Binder design against ClpS

The target is the Clp protease adaptor protein ClpS from a Chlorobiota bacterium.

Target sequence: MFLMHSTEQAPDILEIYEIETVDSQNANGNGNVILFNDDYHTFDDVIVQILKATHCSIQKAEQYTWEVHNNGKSNVFQGSIVDCLFVSAVLEEIDLKTHIEY

Starting binder: QVRLIFIRENGGIEVIIYIELDEEELDEEEILKSLMAAVIFVIRALQELEDIIDEEVDDEEIKREFRRLKRRLHRIFAPLLLEAIERARRQNQ

Modelled complex:
């Protein structure tokens, strides 16, 4: 049984994390959007949303959807971090799960 | 330096991103590097927390609310980075 001694509720929490600057080479073009499988969406839902998010061909969207189904995940977009943020936001409009990796 | 501040208030969680730049670093390229670092840190933290929530929390409403927060932050971060990139590019022309 895990208990926090003397504090039953967390106080106002102010945590400060100092973050090292990022290599500028990564800023411009090495991002990836990884799409994950779930039990809630149909293939057609996923295909349509990939098309909307990435503007890829329908053949690519179908390929990515099958990859997610078979492998649990697929790298559906590669580009700048900015582009990855937009793509992820569109995919997640219908509650699909994504990670941005770089 | 880039700092990320989490503040929890009664009845909710607020995420506040605090970016502190050295006063001598007014170069737009250094600003971009710092902002990028902050955004990437927050993205990674959100993804880790999403994984924990998906595994540990049974309340579907909480999962949905967290994903809405994640999307909203992504939509804010994108234009912020875009502006910083444009400013850095103009400085180097």
């Amino acid at each position: 049984m895990f208990l926090m001694h003397s504090t039953e509720q967390a106080p106002d929490i102010l945590e400060i994390y100092e973050i090292e600057t990022v290599d500028s080479q990564n800023a411009n073009g090495n991002g990836n959007v990884i799409l994950f499988n779930d039990d809630y969406h149909t293939f057609d839902d996923v295909i349509v949303q990939i098309l909307k998010a990435t503007h890829c061909s329908i053949q690519k969207a179908e390929q990515y959807t099958w990859e997610v189904h078979n492998n649990g995940k697929s790298n559906v977009f590669q580009g700048s971090i900015v582009d990855c943020l937009f793509v992820s936001a569109v995919l997640e409009e219908i509650d699909l799960k994504t990670h941005i990796e770089y | 330096q880039v700092r990320l501040i989490f503040i929890r208030e009664n009845g909710g969680i607020e995420v506040i991103i605090y970016i502190e730049l050295d006063e001598e670093e007014l170069d737009e390229e250094e600003i971009l590097k710092s902002l990028m670092a902050a955004v990437i840190f927050v993205i990674r933290a959100l993804q880790e927390l999403e994984d924990i929530i998906d595994e540990e929390v049974d309340d579907e409403e909480i999962k949905r609310e967290f994903r809405r927060l994640k999307r909203r932050l992504h939509r804010i971060f994108a234009p912020l980075l875009l502006e910083a990139i444009e400013r850095a590019r103009r400085q180097n022309q």

All structures and outcomes here come from computation, and none is measured.

1. With V39->I, the predicted association of binder and target deteriorates sharply. V39, in the binder's first helix, only grazes target L85, and I39 has no lasting contact. The binder moves, and its V2 and L4 lose their backbone hydrogen bonds to target I19 and Y17. There may be too little room here for even one more methyl group. The edit is dropped.

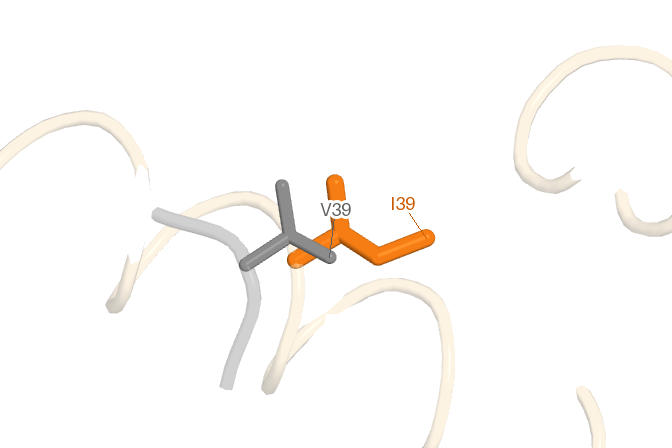
V39->I with the old binder laid onto the new pose, old side chain gray and new orange; target residues, blue in close-ups, are too distant to appear. Only one of the repeated predictions is pictured each time, with dashes for its possible hydrogen bonds; the text follows the consensus of the predictions, so the two can differ.

2. Engineered into the best design so far, still the starting binder, L81->E is predicted to loosen binding greatly. Both side chains rest against target V82 from the second helix, but glutamate brings a charge to a nonpolar surface, probably at a cost in desolvation. Binder M36 also leaves target I81, and the backbone hydrogen bonds of binder V2 and L4 disappear. L81 stays.

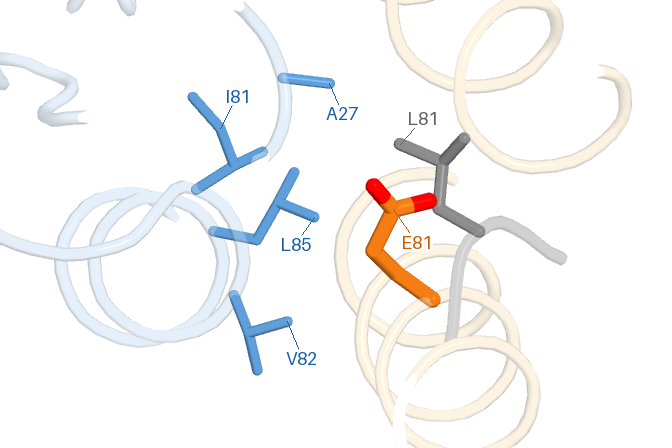
L81->E beside target A27, I81, V82 and L85.

3. When H74->Y is applied, binding is expected to strengthen. H74, in the second helix, lies against target L85 and hydrogen bonds to S88. Tyrosine gives up that bond but packs against target L85, S88 and I100. The larger ring's wider coverage plausibly outweighs the lost polar contact. This candidate becomes the best design so far.

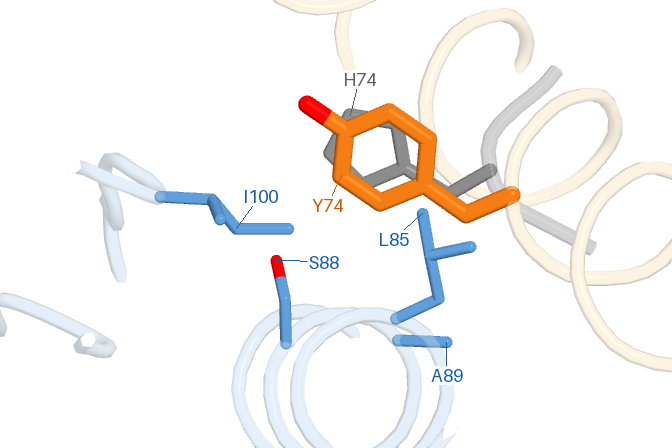
H74->Y among target L85, S88, A89 and I100.

4. It seems that I5->Y + R67->V is unfavorable to predicted binding. Binder loop position 5 touches target I16 before and after. In the second helix, R67 lies against target D95, whereas valine hardly reaches E92 or D95, and binder K70 loses its packing on target E92. Removing a long, positive side chain beside this acidic patch may be the cost, though neither edit is tested alone. Both are dropped.

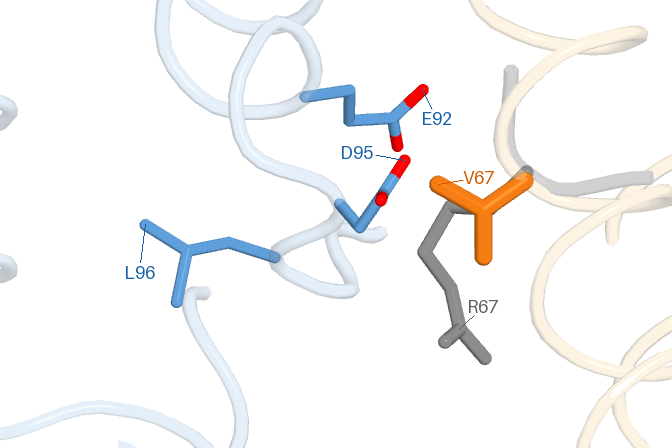
R67->V near target E92, D95 and L96, with the old binder laid onto the new pose.

5. With I16->F, the modelled association seems to hold. Neither side chain at this binder loop position engages the target consistently, so the ring apparently has nothing to cover. Binder R75 picks up a contact with target A89, but the candidate is not carried forward.

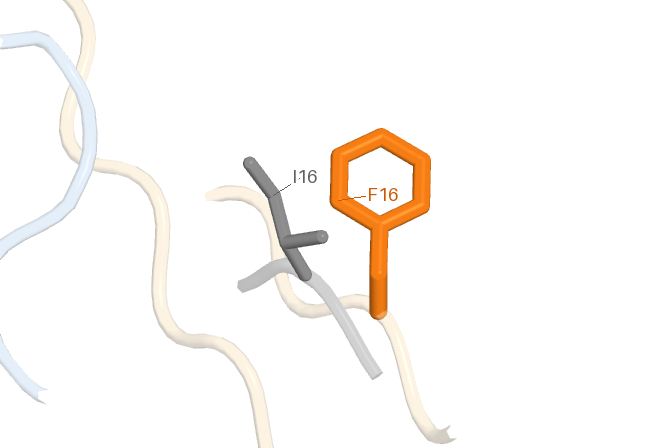
I16->F, with no target residue near enough to draw.

6. Built into the best design so far, E50->D is predicted to preserve binding. E50, in the first helix, leans on target K97 and sits near the like charge of target E92. The shorter aspartate loses the former contact without escaping the latter. Binder R67 gains a hydrogen bond to the target D95 backbone, which may compensate. E50 is retained.

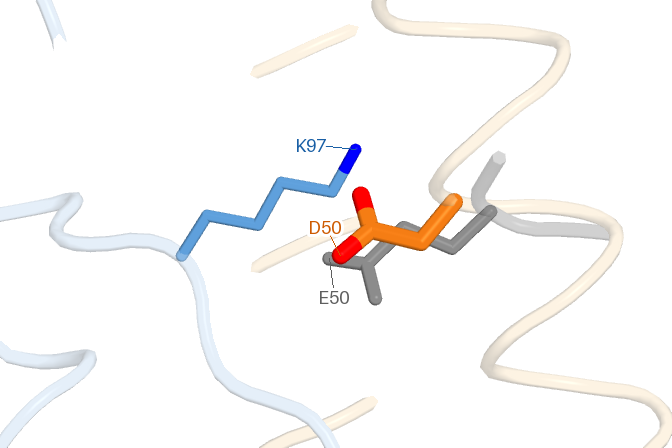
E50->D near target K97, with the old binder laid onto the new pose.

7. When I40->L is applied, computed binding strengthens. I40, in the first helix, touches target Y102. Leucine keeps that contact, reaches target I81 and forms a backbone hydrogen bond to Y102, while binder I43 gains target I100. Moving the side-chain branch away from the backbone probably lets the helix settle better on this hydrophobic patch. The edit is kept alongside Y74.

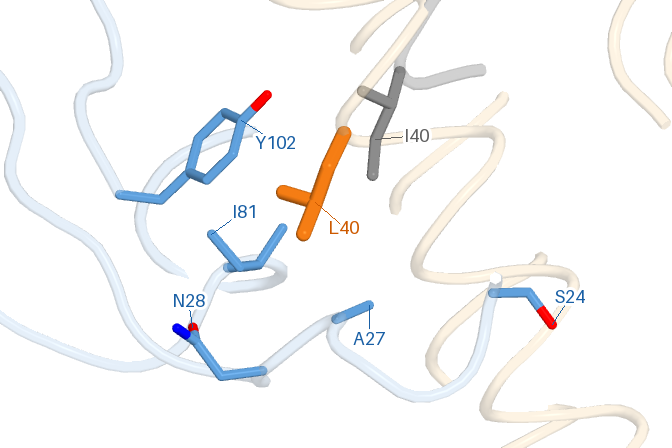
I40->L among target S24, A27, N28, I81 and Y102.

8. It seems that L40->I + K70->Y is highly unfavorable to predicted binding. The binder can no longer be placed reliably, so its new contacts are unknown. Beforehand, K70 in the second helix forms a salt bridge with target E92 and a hydrogen bond to the T98 backbone. Restoring I40 merely undoes the previous gain, so the further damage points to tyrosine 70, which lacks lysine's charge and flexibility. Neither edit is kept.

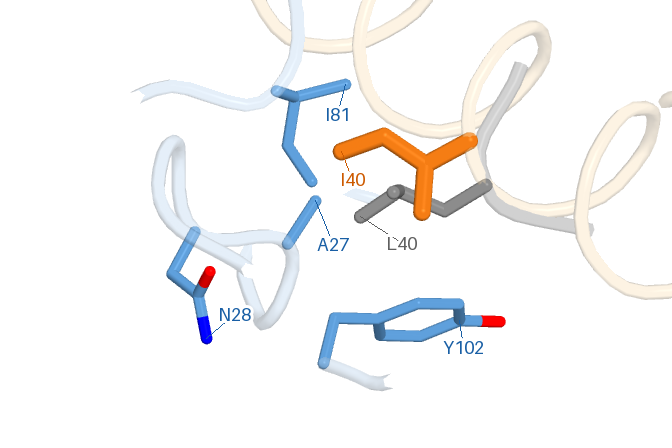
L40->I near target A27, N28, I81 and Y102, with the candidate laid onto the earlier pose.

9. With E20->V, the predicted association appears unchanged. Neither glutamate nor valine at this binder loop position holds a stable target contact, which may be why removing the charge matters little. Binder M36 loses target A27 at no evident cost. The best design so far stands.

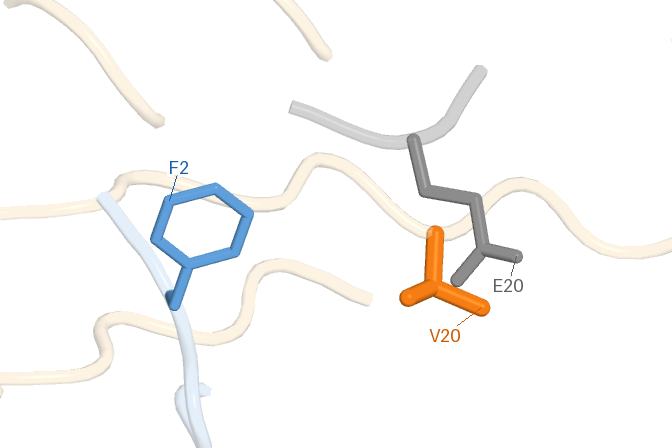
E20->V near target F2.

10. Introduced into the best design so far, R8->H preserves modelled binding. In the binder's loop, R8 brushes target D12, I13 and L14, while histidine brushes only I13. Such glancing contacts probably contribute little, even with an acidic residue nearby. The edit is not adopted.

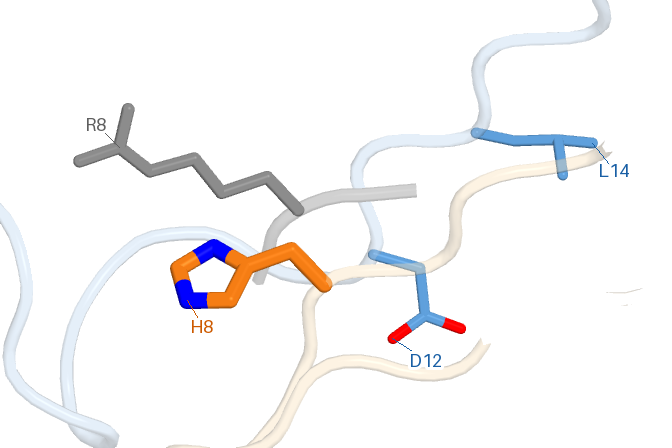
R8->H near target D12 and L14.

11. When F77->N + L81->V is applied, binding is expected to weaken severely. F77 and L81, in the second helix, cover target L85 and V82 respectively, and neither replacement maintains a contact. The binder shifts, separating its M36 and I43 from target I81 and I100. A polar residue and a shorter one likely leave this hydrophobic surface poorly covered, although their effects cannot be separated. Both are dropped.

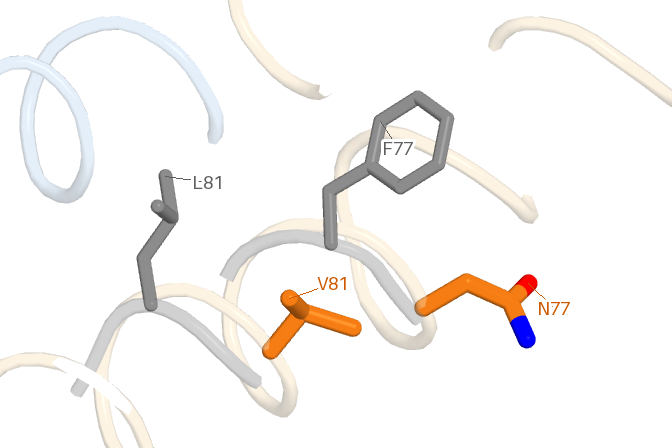
F77->N + L81->V with the old binder laid onto the new pose and no target residue near enough to draw.

12. It seems that Y74->W is inconsequential for predicted binding. Tryptophan retains tyrosine's contacts with target L85, S88 and I100, adds A89 and hydrogen bonds to S88. However, binder I43 and E50 lose their packing against target I100 and K97, so gains and losses may cancel. Y74 stays.

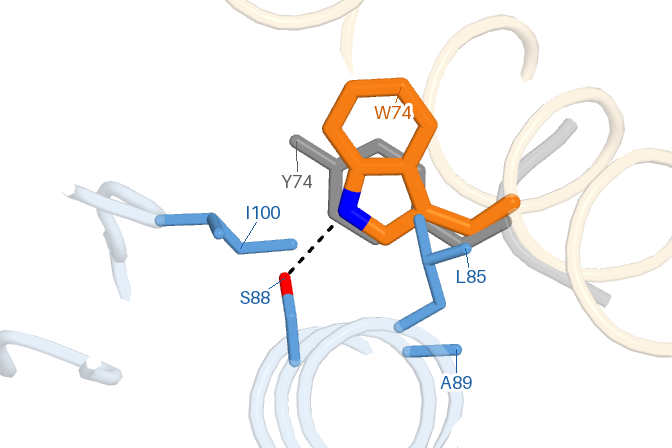
Y74->W among target L85, S88, A89 and I100.

13. With Y18->S, the computed association seems to hold. This binder loop tyrosine only skims target M1 and L3, and serine still skims L3. The ring thus appears dispensable, but removing it brings no advantage and the edit is left out.

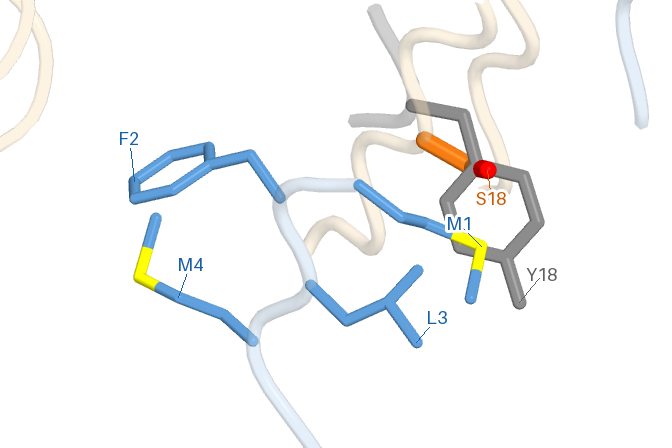
Y18->S near target M1, F2, L3 and M4.

14. Engineered into the best design so far, I7->P + E20->R is predicted to tighten binding. Both are binder loop positions. I7 lightly touches target M4 and I13, while proline has no persistent partner, nor does either residue at position 20. Binder R3 loses its salt bridge to target E18, and binder F6 leaves target Y17. The contacts do not explain the gain, and neither edit can be credited alone. Both are carried forward.

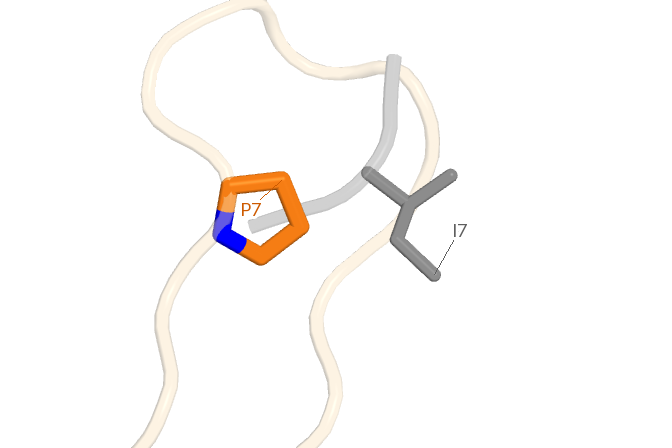
I7->P with the old binder laid onto the new pose and no target residue near enough to draw.

15. When A37->P + E60->P is applied, modelled binding weakens. A37 in the first helix sits against target S24, and E60 in the second just reaches target Y40. Neither proline keeps a contact, the pose changes, and binder R64 leaves target D95. Proline lacks the backbone amide hydrogen used in helical bonding, so either edit could distort its helix. Both are dropped.

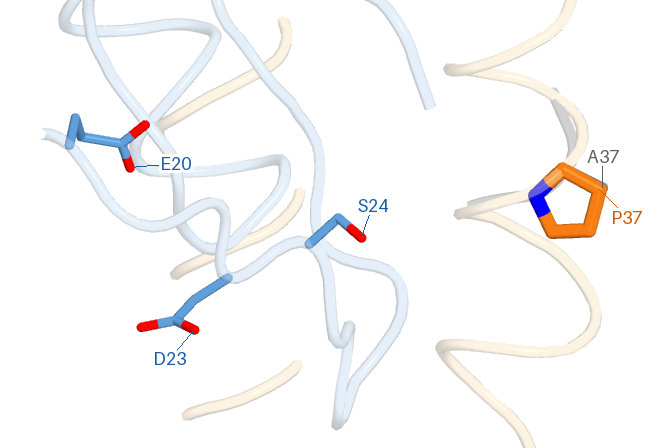
A37->P near target E20, D23 and S24.

16. It seems that L40->W + L81->W is strongly unfavorable to predicted binding. W40 keeps target Y102 but loses the hydrogen bond and trades N26 and I81 for I100 and E101. W81 spreads from target V82 onto I81 and Y102. The binder is displaced, and its I43 and Q47 no longer pack against target I100. The two large rings together probably overfill a region that suits leucines. Neither is kept.

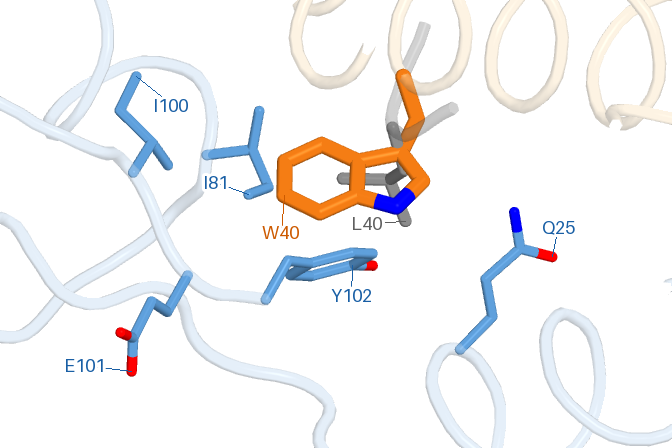
L40->W near target Q25, I81, I100, E101 and Y102, with the old binder laid onto the new pose.

The best design overall is candidate 14, carrying I7->P + E20->R + I40->L + H74->Y. Its predicted binding is far better than that of the starting binder, and its interface is modelled with confidence.

Final sequence: QVRLIFPRENGGIEVIIYIRLDEEELDEEEILKSLMAAVLFVIRALQELEDIIDEEVDDEEIKREFRRLKRRLYRIFAPLLLEAIERARRQNQ

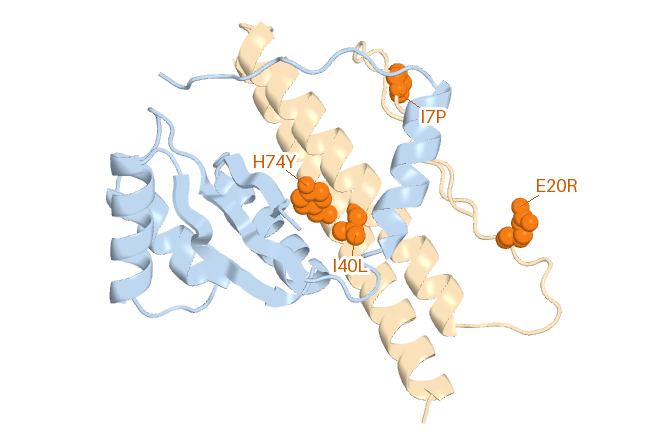
The final complex, with the target pale blue, the binder pale orange and side chains that differ from the start as orange spheres.

The predictions favor two binder helices that cover target I81, V82, L85, F86, I100 and Y102 with well-fitted hydrophobic side chains. Leucine is preferred to isoleucine at binder position 40, and a large aromatic, tyrosine or tryptophan, suits position 74. Binder M36, I43, F77, A78, L81 and L82 complete this surface.

Around it, the favored design matches charges: binder K70 and R75 pair with target E92 and E93, binder R64 and R67 lie against target D95, and binder D51 and D54 pair with target K97. Binder Q47 hydrogen bonds to the target I100 backbone. Of these polar positions, only 67 and 70 are probed by edits. The single edits at binder loop positions 8, 16, 18 and 20 make little predicted difference.

The predictions disfavor isoleucine at binder position 39, a negative charge at 81 and tyrosine in place of K70. On the evidence of paired edits, they also argue against shrinking 77 and 81, putting tryptophans at 40 and 81, placing prolines at 37 and 60, and combining tyrosine at 5 with valine at 67.